# Recognition of a Jeongeupia DUF2635 protein by a nanobody

A surface that mixes charged side chains, nonpolar groups and exposed backbone is a demanding one to bind, because polar groups stripped of water need new partners while the nonpolar ones need a close fit. The DUF2635 domain-containing protein from Jeongeupia presents such a site, built from loops and helix and rich in arginine. The binder is a nanobody with three recognition loops, CDR1 to CDR3.

Target sequence: MNKTTTKPAARGNRILVRPKPGRRVLDPETGQALPPDGAWVAARHQGHWLRRYRAGSVDFPVPAEPVTDTTKEDAA

Starting nanobody: QVQLQESGGGLVQAGGSLRLSCAASGSFSSILLMGWYRQAPGKQRELVAAIESDGITTYANSVKGRFTISRDNAANTVYLQMNSLKPEDTAVYYCNVLVEDYYGDDVAYWGQGTQVTVSS

Structure prediction before any mutation:
């Protein structure tokens, strides 16, 4: 099960975008098709990707959260 | 279904300007963006600039502030105004039109390329 959002996840100057199943979606940065699982694409194209999202061509998956400490109380 | 006609390349001194044009003909109801890529000898093709059908623009960092992309929607023509040209801008420039076909798949159309040479 892949969670999705209305805003793309960001990592530095990249955002995570995934084509809808069975769709061929090209990345305007590279001219190449996105892999079916999605890719971290250049954030400078975020407006393009928001448009594609609204048009139903892509979604914005939530990256799997790593096993991390989000809150802790240290006894020390 | 889309045909591209490029013009405007040539030889120019460093610091000079050129304006590239690309006229698209055919069925345009599904055009997603138009833009320009370039390829220098021995290098990978890179995006220079793109303009969405609603006018939103994107630029490569190397050209930002020097190049301006624009579109005449009535003529389905995209322009690249290239100012403050540097020898590093020497490349073949390709017009690109990205469309969504009937099946919802992206299809890219490419121009034949126009040489831009910037002499030092």
């Amino acid at each position: 099960m892949n969670k999705t959002t209305t805003k793309p996840a960001a990592r530095g100057n990249r955002i995570l975008v995934r084509p809808k199943p069975g769709r061929r979606v090209l990345d305007p940065e590279t001219g190449q098709a996105l892999p079916p699982d999605g890719a971290w694409v250049a954030a400078r194209h975020q407006g393009h990707w928001l448009r594609r999202y609204r048009a139903g061509s892509v979604d914005f998956p939530v990256p799997a959260e790593p096993v991390t400490d989000t809150t802790k109380e240290d006894a020390a | 279904q889309v045909q591209l006609q490029e013009s405007g390349g040539g030889l120019v001194q460093a610091g000079g300007s050129l304006r590239l044009s690309c006229a698209a003909s055919g069925s345009f109801s599904s055009i997603l963006l138009m833009g320009w890529y370039r390829q220098a000898p021995g290098k990978q093709r890179e995006l220079v600039a793109a303009i969405e059908s609603d006018g939103i623009t994107t630029y490569a960092n190397s050209v930002k502030g020097r190049f301006t992309i624009s579109r005449d929607n009535a003529a389905n023509t995209v322009y690249l105004q290239m100012n403050s040209l540097k020898p590093e801008d020497t490349a073949v420039y390709y017009c690109n039109v990205l469309v969504e076909d009937y099946y919802g798949d992206d299809v890219a159309y490419w121009g034949q390329g126009t040489q831009v040479t910037v002499s030092s």

All structures are computed, and each mutation's effect is inferred from the modelled interface rather than measured. Each mutant is built from and compared with the parent sequence, the best design up to that point. Numbering runs sequentially along each chain rather than by an antibody scheme. Residues belong to the nanobody unless assigned to the target.

(1) Ser29Arg/Leu98Phe/Tyr103Lys is predicted to bind worse. In CDR3, Leu98 rests on target Leu26, and the larger phenylalanine extends that contact to target Asp27, Pro28 and Gly31. Positions 29 and 103 make no lasting contact before or after. The contacts do not explain the decline, and the parent stands.

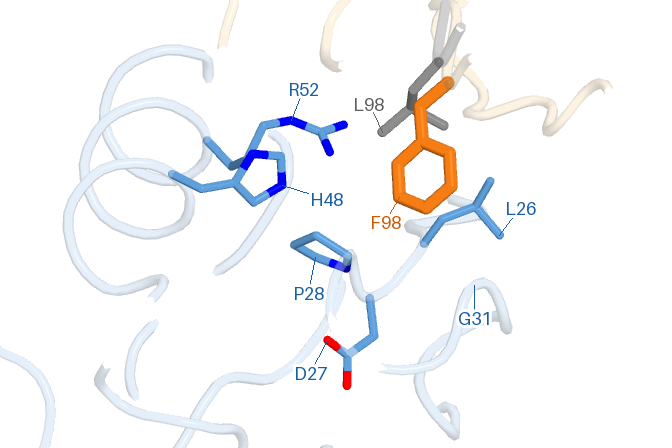
Leu98Phe near target Leu26, Asp27, Pro28 and Gly31, with the old side chain gray, the new one orange and target residues blue. The close-ups each come from a single predicted structure, whose polar contacts are dashed; a bond that most other predictions lack is treated as absent in the text.

(2) With Thr58Ile/Gly104Asp, computed binding goes down sharply, and the model cannot place the nanobody reliably. In the parent, Thr58 of CDR2 lies against target Arg44 and His45, while the Gly104 backbone hydrogen-bonds to target Arg23. Losing either the hydroxyl or glycine's flexibility could be responsible.

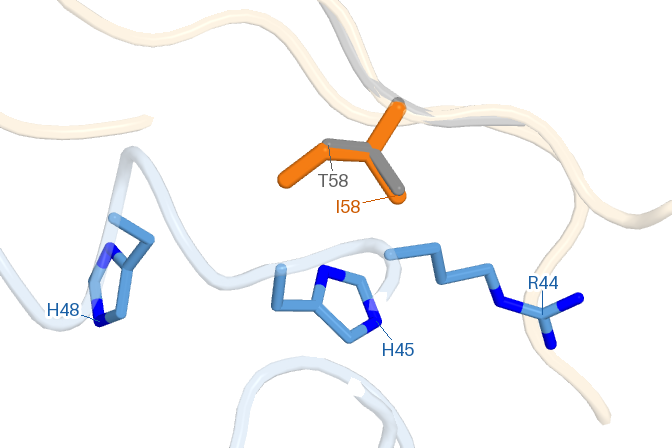
Thr58Ile laid onto the parent's pose, beside target Arg44, His45 and His48.

(3) Tyr59Ser/Asp105Trp/Asp106Glu is predicted to be severely damaging, and no dependable pose emerges. Tyr59 only grazes target Arg44, but both aspartates hydrogen-bond to the target backbone at Arg24. Asp106 also bonds to the backbone of target Leu26 and forms a salt bridge with target Arg52. Larger side chains may upset this close arrangement.

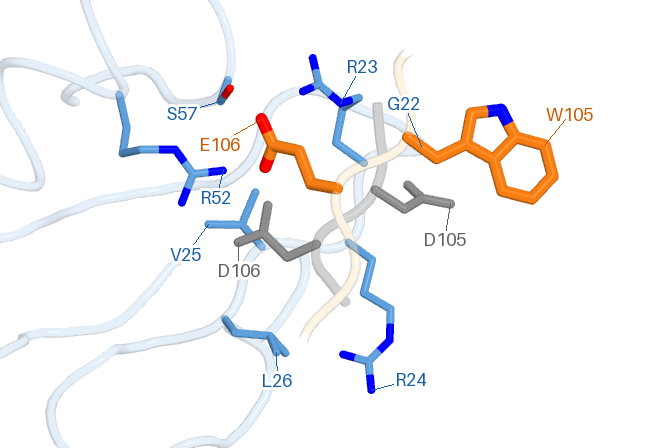
Asp105Trp and Asp106Glu laid onto the parent's pose, near target Arg23, Arg24, Leu26 and Arg52.

(4) Leu32Val/Leu33Arg/Glu52Thr is predicted to bind better and becomes the parent sequence. Two CDR1 leucines that hardly reached the target give way to Val32, which nestles against target Pro28 and His48, and Arg33, which lies on that proline and hydrogen-bonds to its backbone. Arginine suits the task, offering a nonpolar stem and a tip that donates hydrogen bonds. Thr52 surrenders the glutamate's bonds to target His48 and Arg51.

The pose also shifts. Framework Tyr37 loses its bond to target Pro28, Ile56 takes over from Thr58 in packing against target Arg44 and His45, and the Thr57 backbone bonds to that arginine. No single mutation can be credited.

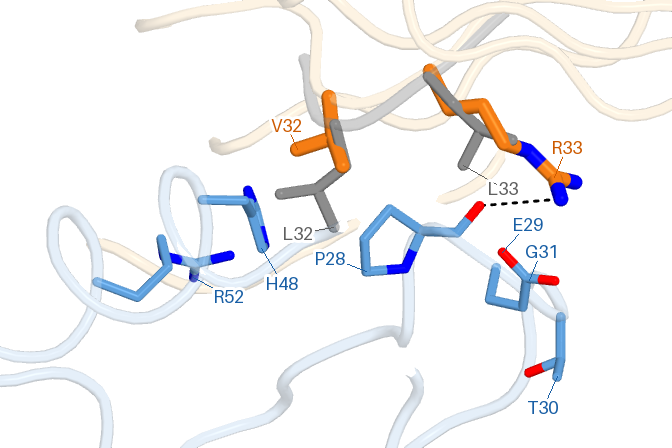
Leu32Val and Leu33Arg near target Pro28 and His48, with the old binder laid onto the new pose.

(5) Arg33Val/Tyr103Ser is far less likely to bind, by the model, which finds no convincing placement. Valine cannot supply the side-chain hydrogen bond that Arg33 makes to the backbone of target Pro28. Since Tyr103 only brushes target Arg23, position 33 is the likelier cause.

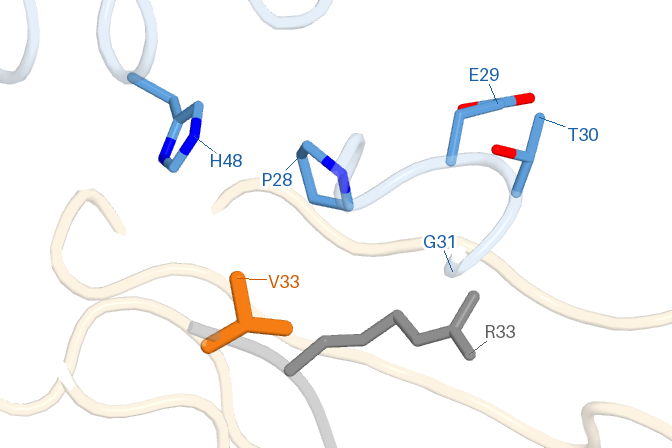
Arg33Val beside target Pro28, Glu29 and Gly31.

(6) Val32Tyr/Arg33Lys is predicted to destabilize the complex greatly. Yet Tyr32 keeps valine's contacts and adds a hydrogen bond to the backbone of target Leu26, while Lys33 reproduces arginine's contacts with target Pro28. Lysine may be a poor substitute for the broad, flat guanidinium group, but the contacts themselves reveal no cause.

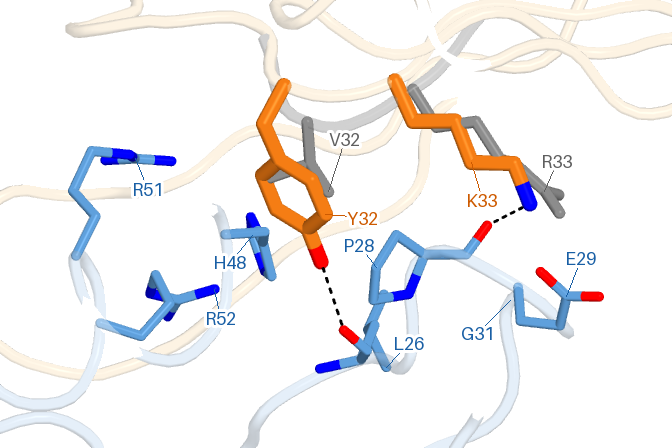
Val32Tyr and Arg33Lys near target Leu26, Pro28 and His48.

(7) Leu98Phe/Ala108Ile leaves computed binding about the same and is not retained. Phe98 adds target Gly31 to its contact with target Leu26, and Ile108 packs against that leucine, which alanine scarcely reached. Asp105 gains a salt bridge to target Arg23, but Val32 loses its packing on target Pro28. The gains and the loss may cancel.

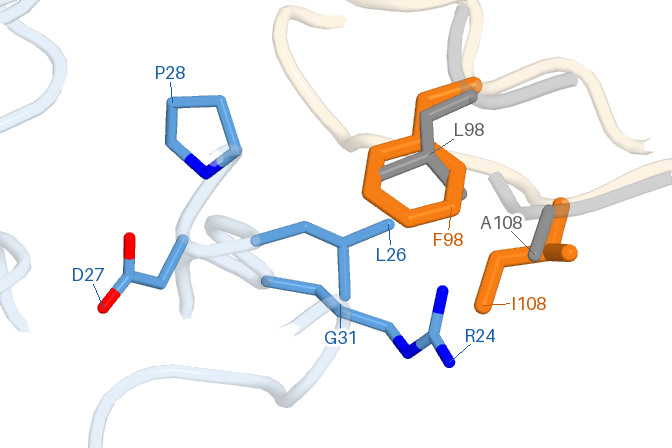
Leu98Phe and Ala108Ile around target Leu26 and Gly31.

(8) For Arg33Leu/Ile56Val/Asp105Asn, computed binding falls steeply and the pose becomes uncertain. Leucine cannot replace arginine's bond to target Pro28, valine shortens the side chain lying on target Arg44 and His45, and asparagine removes a charge beside target Arg24. The result echoes the earlier replacements of Arg33, without isolating that position.

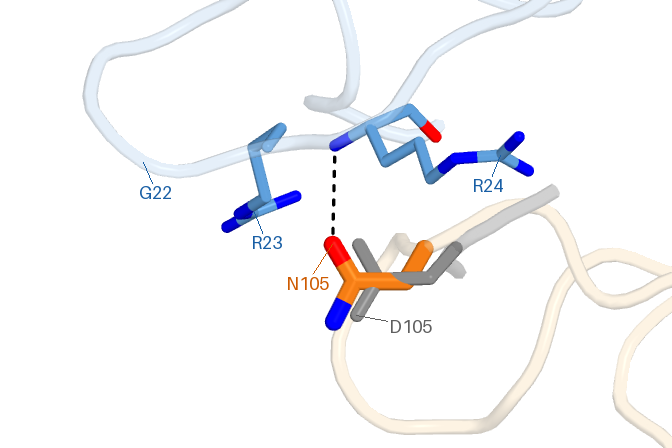
Asp105Asn beside target Gly22, Arg23 and Arg24.

(9) Asp106Ala/Val107Ile is predicted to bind much worse, with no trustworthy pose. Val107 makes only glancing contact with target Arg24 and Leu26. Alanine at 106, however, removes a carboxylate placed to bond with both the backbone of target Leu26 and the charge of target Arg52, probably the greater loss.

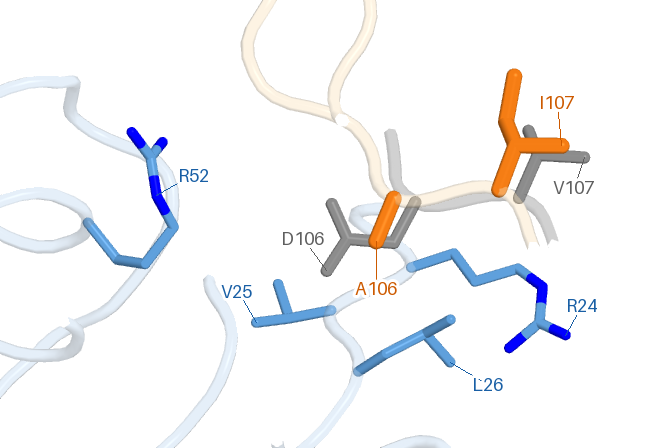
Asp106Ala and Val107Ile near target Arg24, Val25, Leu26 and Arg52.

(10) Asp54Thr/Ile56Tyr/Ala108Glu is predicted to be highly damaging. Thr54 forfeits the salt bridge to target Arg51, and Glu108 finds no steady partner. Tyr56 keeps isoleucine's contacts and also reaches target Glu29, but Thr57 and Thr58 lose their hydrogen bonds to target Arg44. New contacts elsewhere, including a salt bridge from Glu100 to target Arg51, apparently fail to compensate for the disturbance to CDR2.

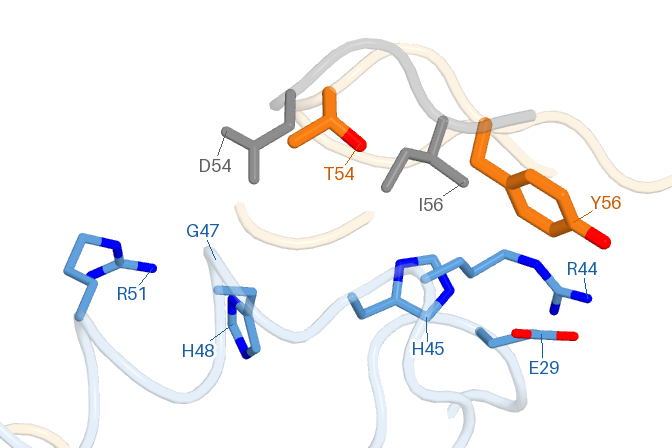
Asp54Thr and Ile56Tyr near target Glu29, Arg44, His45 and Arg51.

(11) By the model, Asp54Glu/Leu98Arg/Gly104Phe is much less likely to bind, and its placement is unresolved. Glu54 lengthens the acid that paired with target Arg51, Arg98 brings charge to the position facing nonpolar target Leu26, and Phe104 adds bulk where glycine skirted target Arg23, Arg24, Arg52 and Ser57. Any of these could be costly.

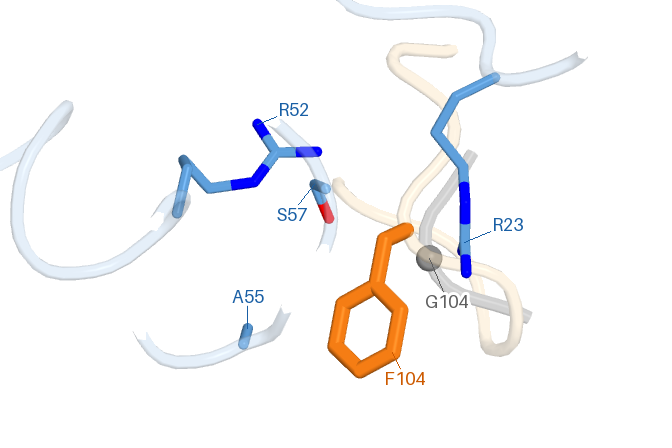
Gly104Phe laid onto the parent's pose, near target Arg23, Arg52 and Ser57.

(12) Computed binding goes down a long way with Thr57Glu/Tyr103Trp/Asp106Glu. Glu57 preserves the backbone bond to target Arg44, and Trp103 remains marginal. Glu106 keeps aspartate's polar contacts but no longer packs on target Val25. Tyr37 and Asp105 gain polar contacts, while Val32 loses its packing on target Pro28 and His48. The longer acid may keep its bonds at the expense of the surrounding fit.

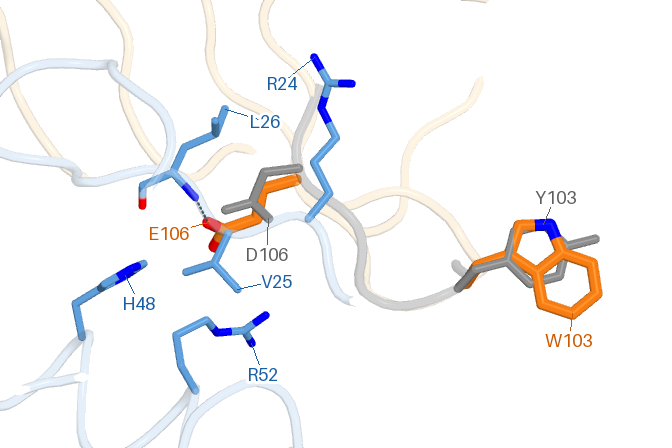
Asp106Glu and Tyr103Trp, shown with target Arg24, Val25, Leu26 and Arg52.

(13) Tyr103Lys/Val107Ser is predicted to stabilize the complex and becomes the new parent sequence. Both positions were at the fringe of the interface. Now Ser107 hydrogen-bonds to target Arg24, the Lys103 backbone bonds to target Arg23, and Asp105 gains a salt bridge to that same arginine. A small hydroxyl plausibly suits this polar edge better than valine does. Lysine's charge has no evident partner, and the two mutations cannot be separated.

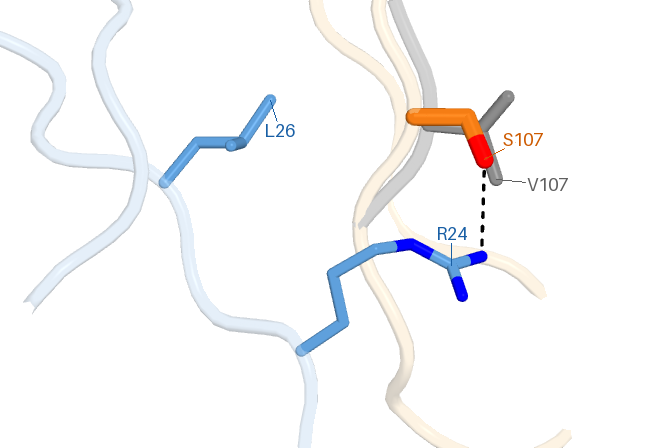
Val107Ser beside target Arg24 and Leu26.

(14) Leu98Phe/Ala108Ile, on this parent, is predicted to be tolerated without benefit and is not kept. Phe98 again reaches target Gly31 and Ile108 meets target Leu26, while Val32 loses its packing on target Pro28. Extra nonpolar bulk seems to redistribute contact rather than improve the fit.

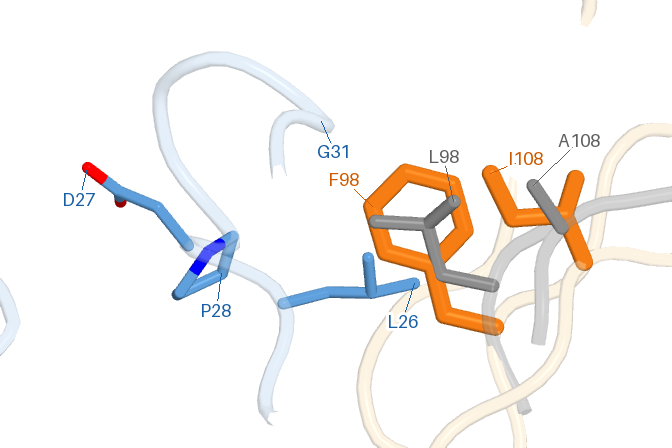
Leu98Phe and Ala108Ile near target Leu26, Pro28 and Gly31.

(15) Ser29Arg/Leu98Phe makes little difference to computed binding, so the parent stands. Position 29 stays out of steady contact, and Phe98 brings the same exchange of target Gly31 for Val32's hold on target Pro28. Both mutations, together with Lys103, were present in mutant 1, so their predicted effect appears to depend on the rest of the sequence.

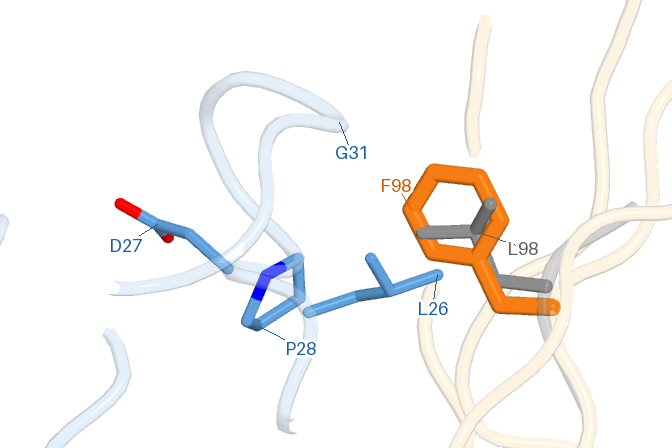
Leu98Phe beside target Leu26, Asp27, Pro28 and Gly31.

(16) Val32Tyr/Ser107Gly is predicted to bind about as well as the parent, which is retained. Tyr32 keeps valine's packing and adds a bond to the backbone of target Leu26. Gly107 gives up the hydrogen bond to target Arg24, although Asp106 now packs there, and Asp105 loses its salt bridge. That tyrosine is accommodated here points to Lys33 as the likelier liability in mutant 6, though the backgrounds differ.

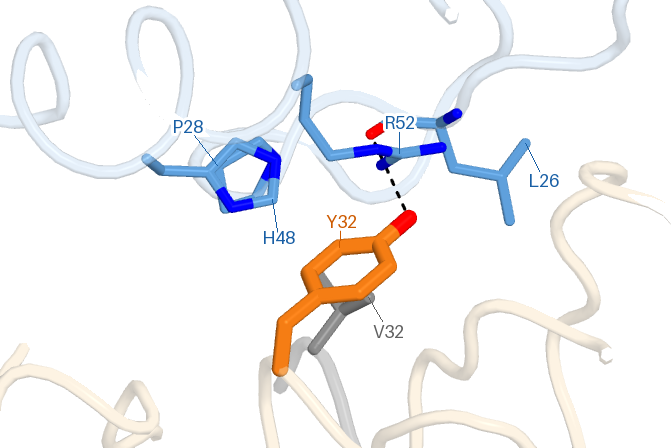
Val32Tyr near target Leu26, Pro28 and His48.

(17) With Ser53Val/Thr58Ser/Asp105Asn, computed binding holds roughly level, and the parent is unchanged. Position 53 remains on the margin of target Arg51, and Ser58 preserves threonine's hydrogen bond to target Arg44. Asn105 loses the salt bridge to target Arg23 but still bonds to the backbone of target Arg24. Charge at 105 thus looks dispensable, which turns suspicion in mutant 8 toward its other mutations.

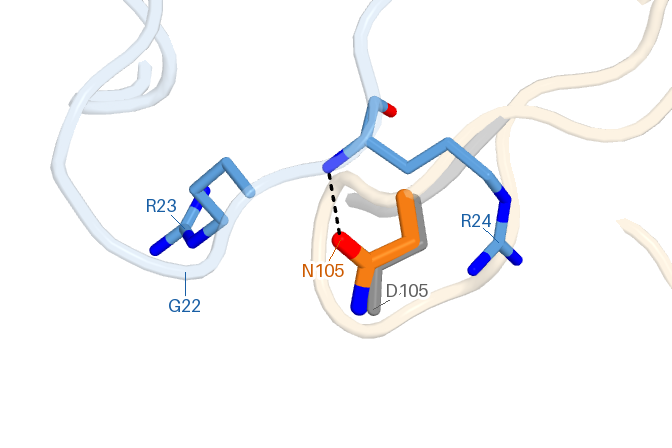
Asp105Asn near target Arg23 and Arg24.

(18) Val32Ala/Ile56Val/Asp106Gly is less likely to bind, by the model. Val56 keeps isoleucine's contacts, but Ala32 loses target Pro28 and only grazes target His48. Gly106 retains the backbone bonds to target Arg24 while losing the contacts with target Val25, Leu26 and Arg52. New hydrogen bonds from Ser53 and Gly104 seem insufficient to offset the missing side chains.

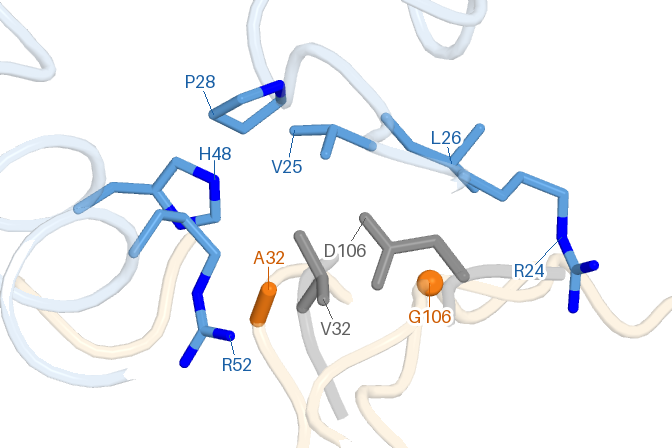
Asp106Gly and Val32Ala near target Arg24, Leu26, Pro28, His48 and Arg52.

(19) Arg33Pro/Asp106Tyr is predicted to destabilize the complex severely, leaving no credible pose. Proline cannot donate arginine's hydrogen bond to target Pro28 and constrains the CDR1 backbone. Tyrosine puts a bulky neutral ring where a compact acid joined target Leu26 and Arg52. Either change might suffice.

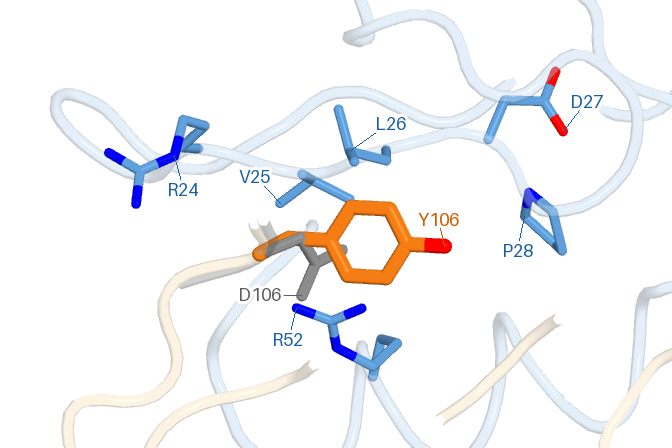
Asp106Tyr laid onto the parent's pose, near target Arg24, Leu26 and Arg52.

The best design is mutant 13, which differs from the start by Leu32Val/Leu33Arg/Glu52Thr/Tyr103Lys/Val107Ser. It is predicted to bind far better than the starting nanobody, with a confidently modelled interface.

Final sequence: QVQLQESGGGLVQAGGSLRLSCAASGSFSSIVRMGWYRQAPGKQRELVAAITSDGITTYANSVKGRFTISRDNAANTVYLQMNSLKPEDTAVYYCNVLVEDYKGDDSAYWGQGTQVTVSS

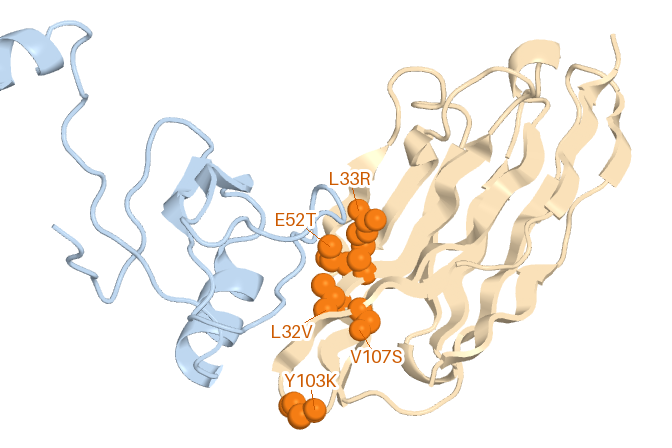
The final complex, with the target pale blue, the nanobody pale orange and side chains that differ from the start shown as orange spheres.

The predictions favor a binder that follows the target loop from Arg23 to Pro28 and satisfies its backbone. Asp106 pairs with that backbone and with target Arg52, while Arg33 holds target Pro28. Every mutant replacing either residue scores worse in predicted binding, even with glutamate or lysine, although each also carries other mutations. Nonpolar contact comes from valine or tyrosine at 32 against target Pro28 and His48, and leucine or phenylalanine at 98 against target Leu26.

Around this core, the model favors acids at 54 and 100 for target Arg51 and Arg52, an aliphatic side chain at 56, and a hydroxyl at 58 for target Arg44. Along target Arg23 and Arg24, it favors glycine at 104, aspartate or asparagine at 105, and Lys103 combined with a small residue such as serine at 107. The changes to avoid, on these predictions, are substitutions at 33 and 106, added bulk at 104 and 105, and disruption of the CDR2 bonds to target Arg44 and Arg51. Enlarging the nonpolar side chains at 98 and 108 adds contact but no computed advantage.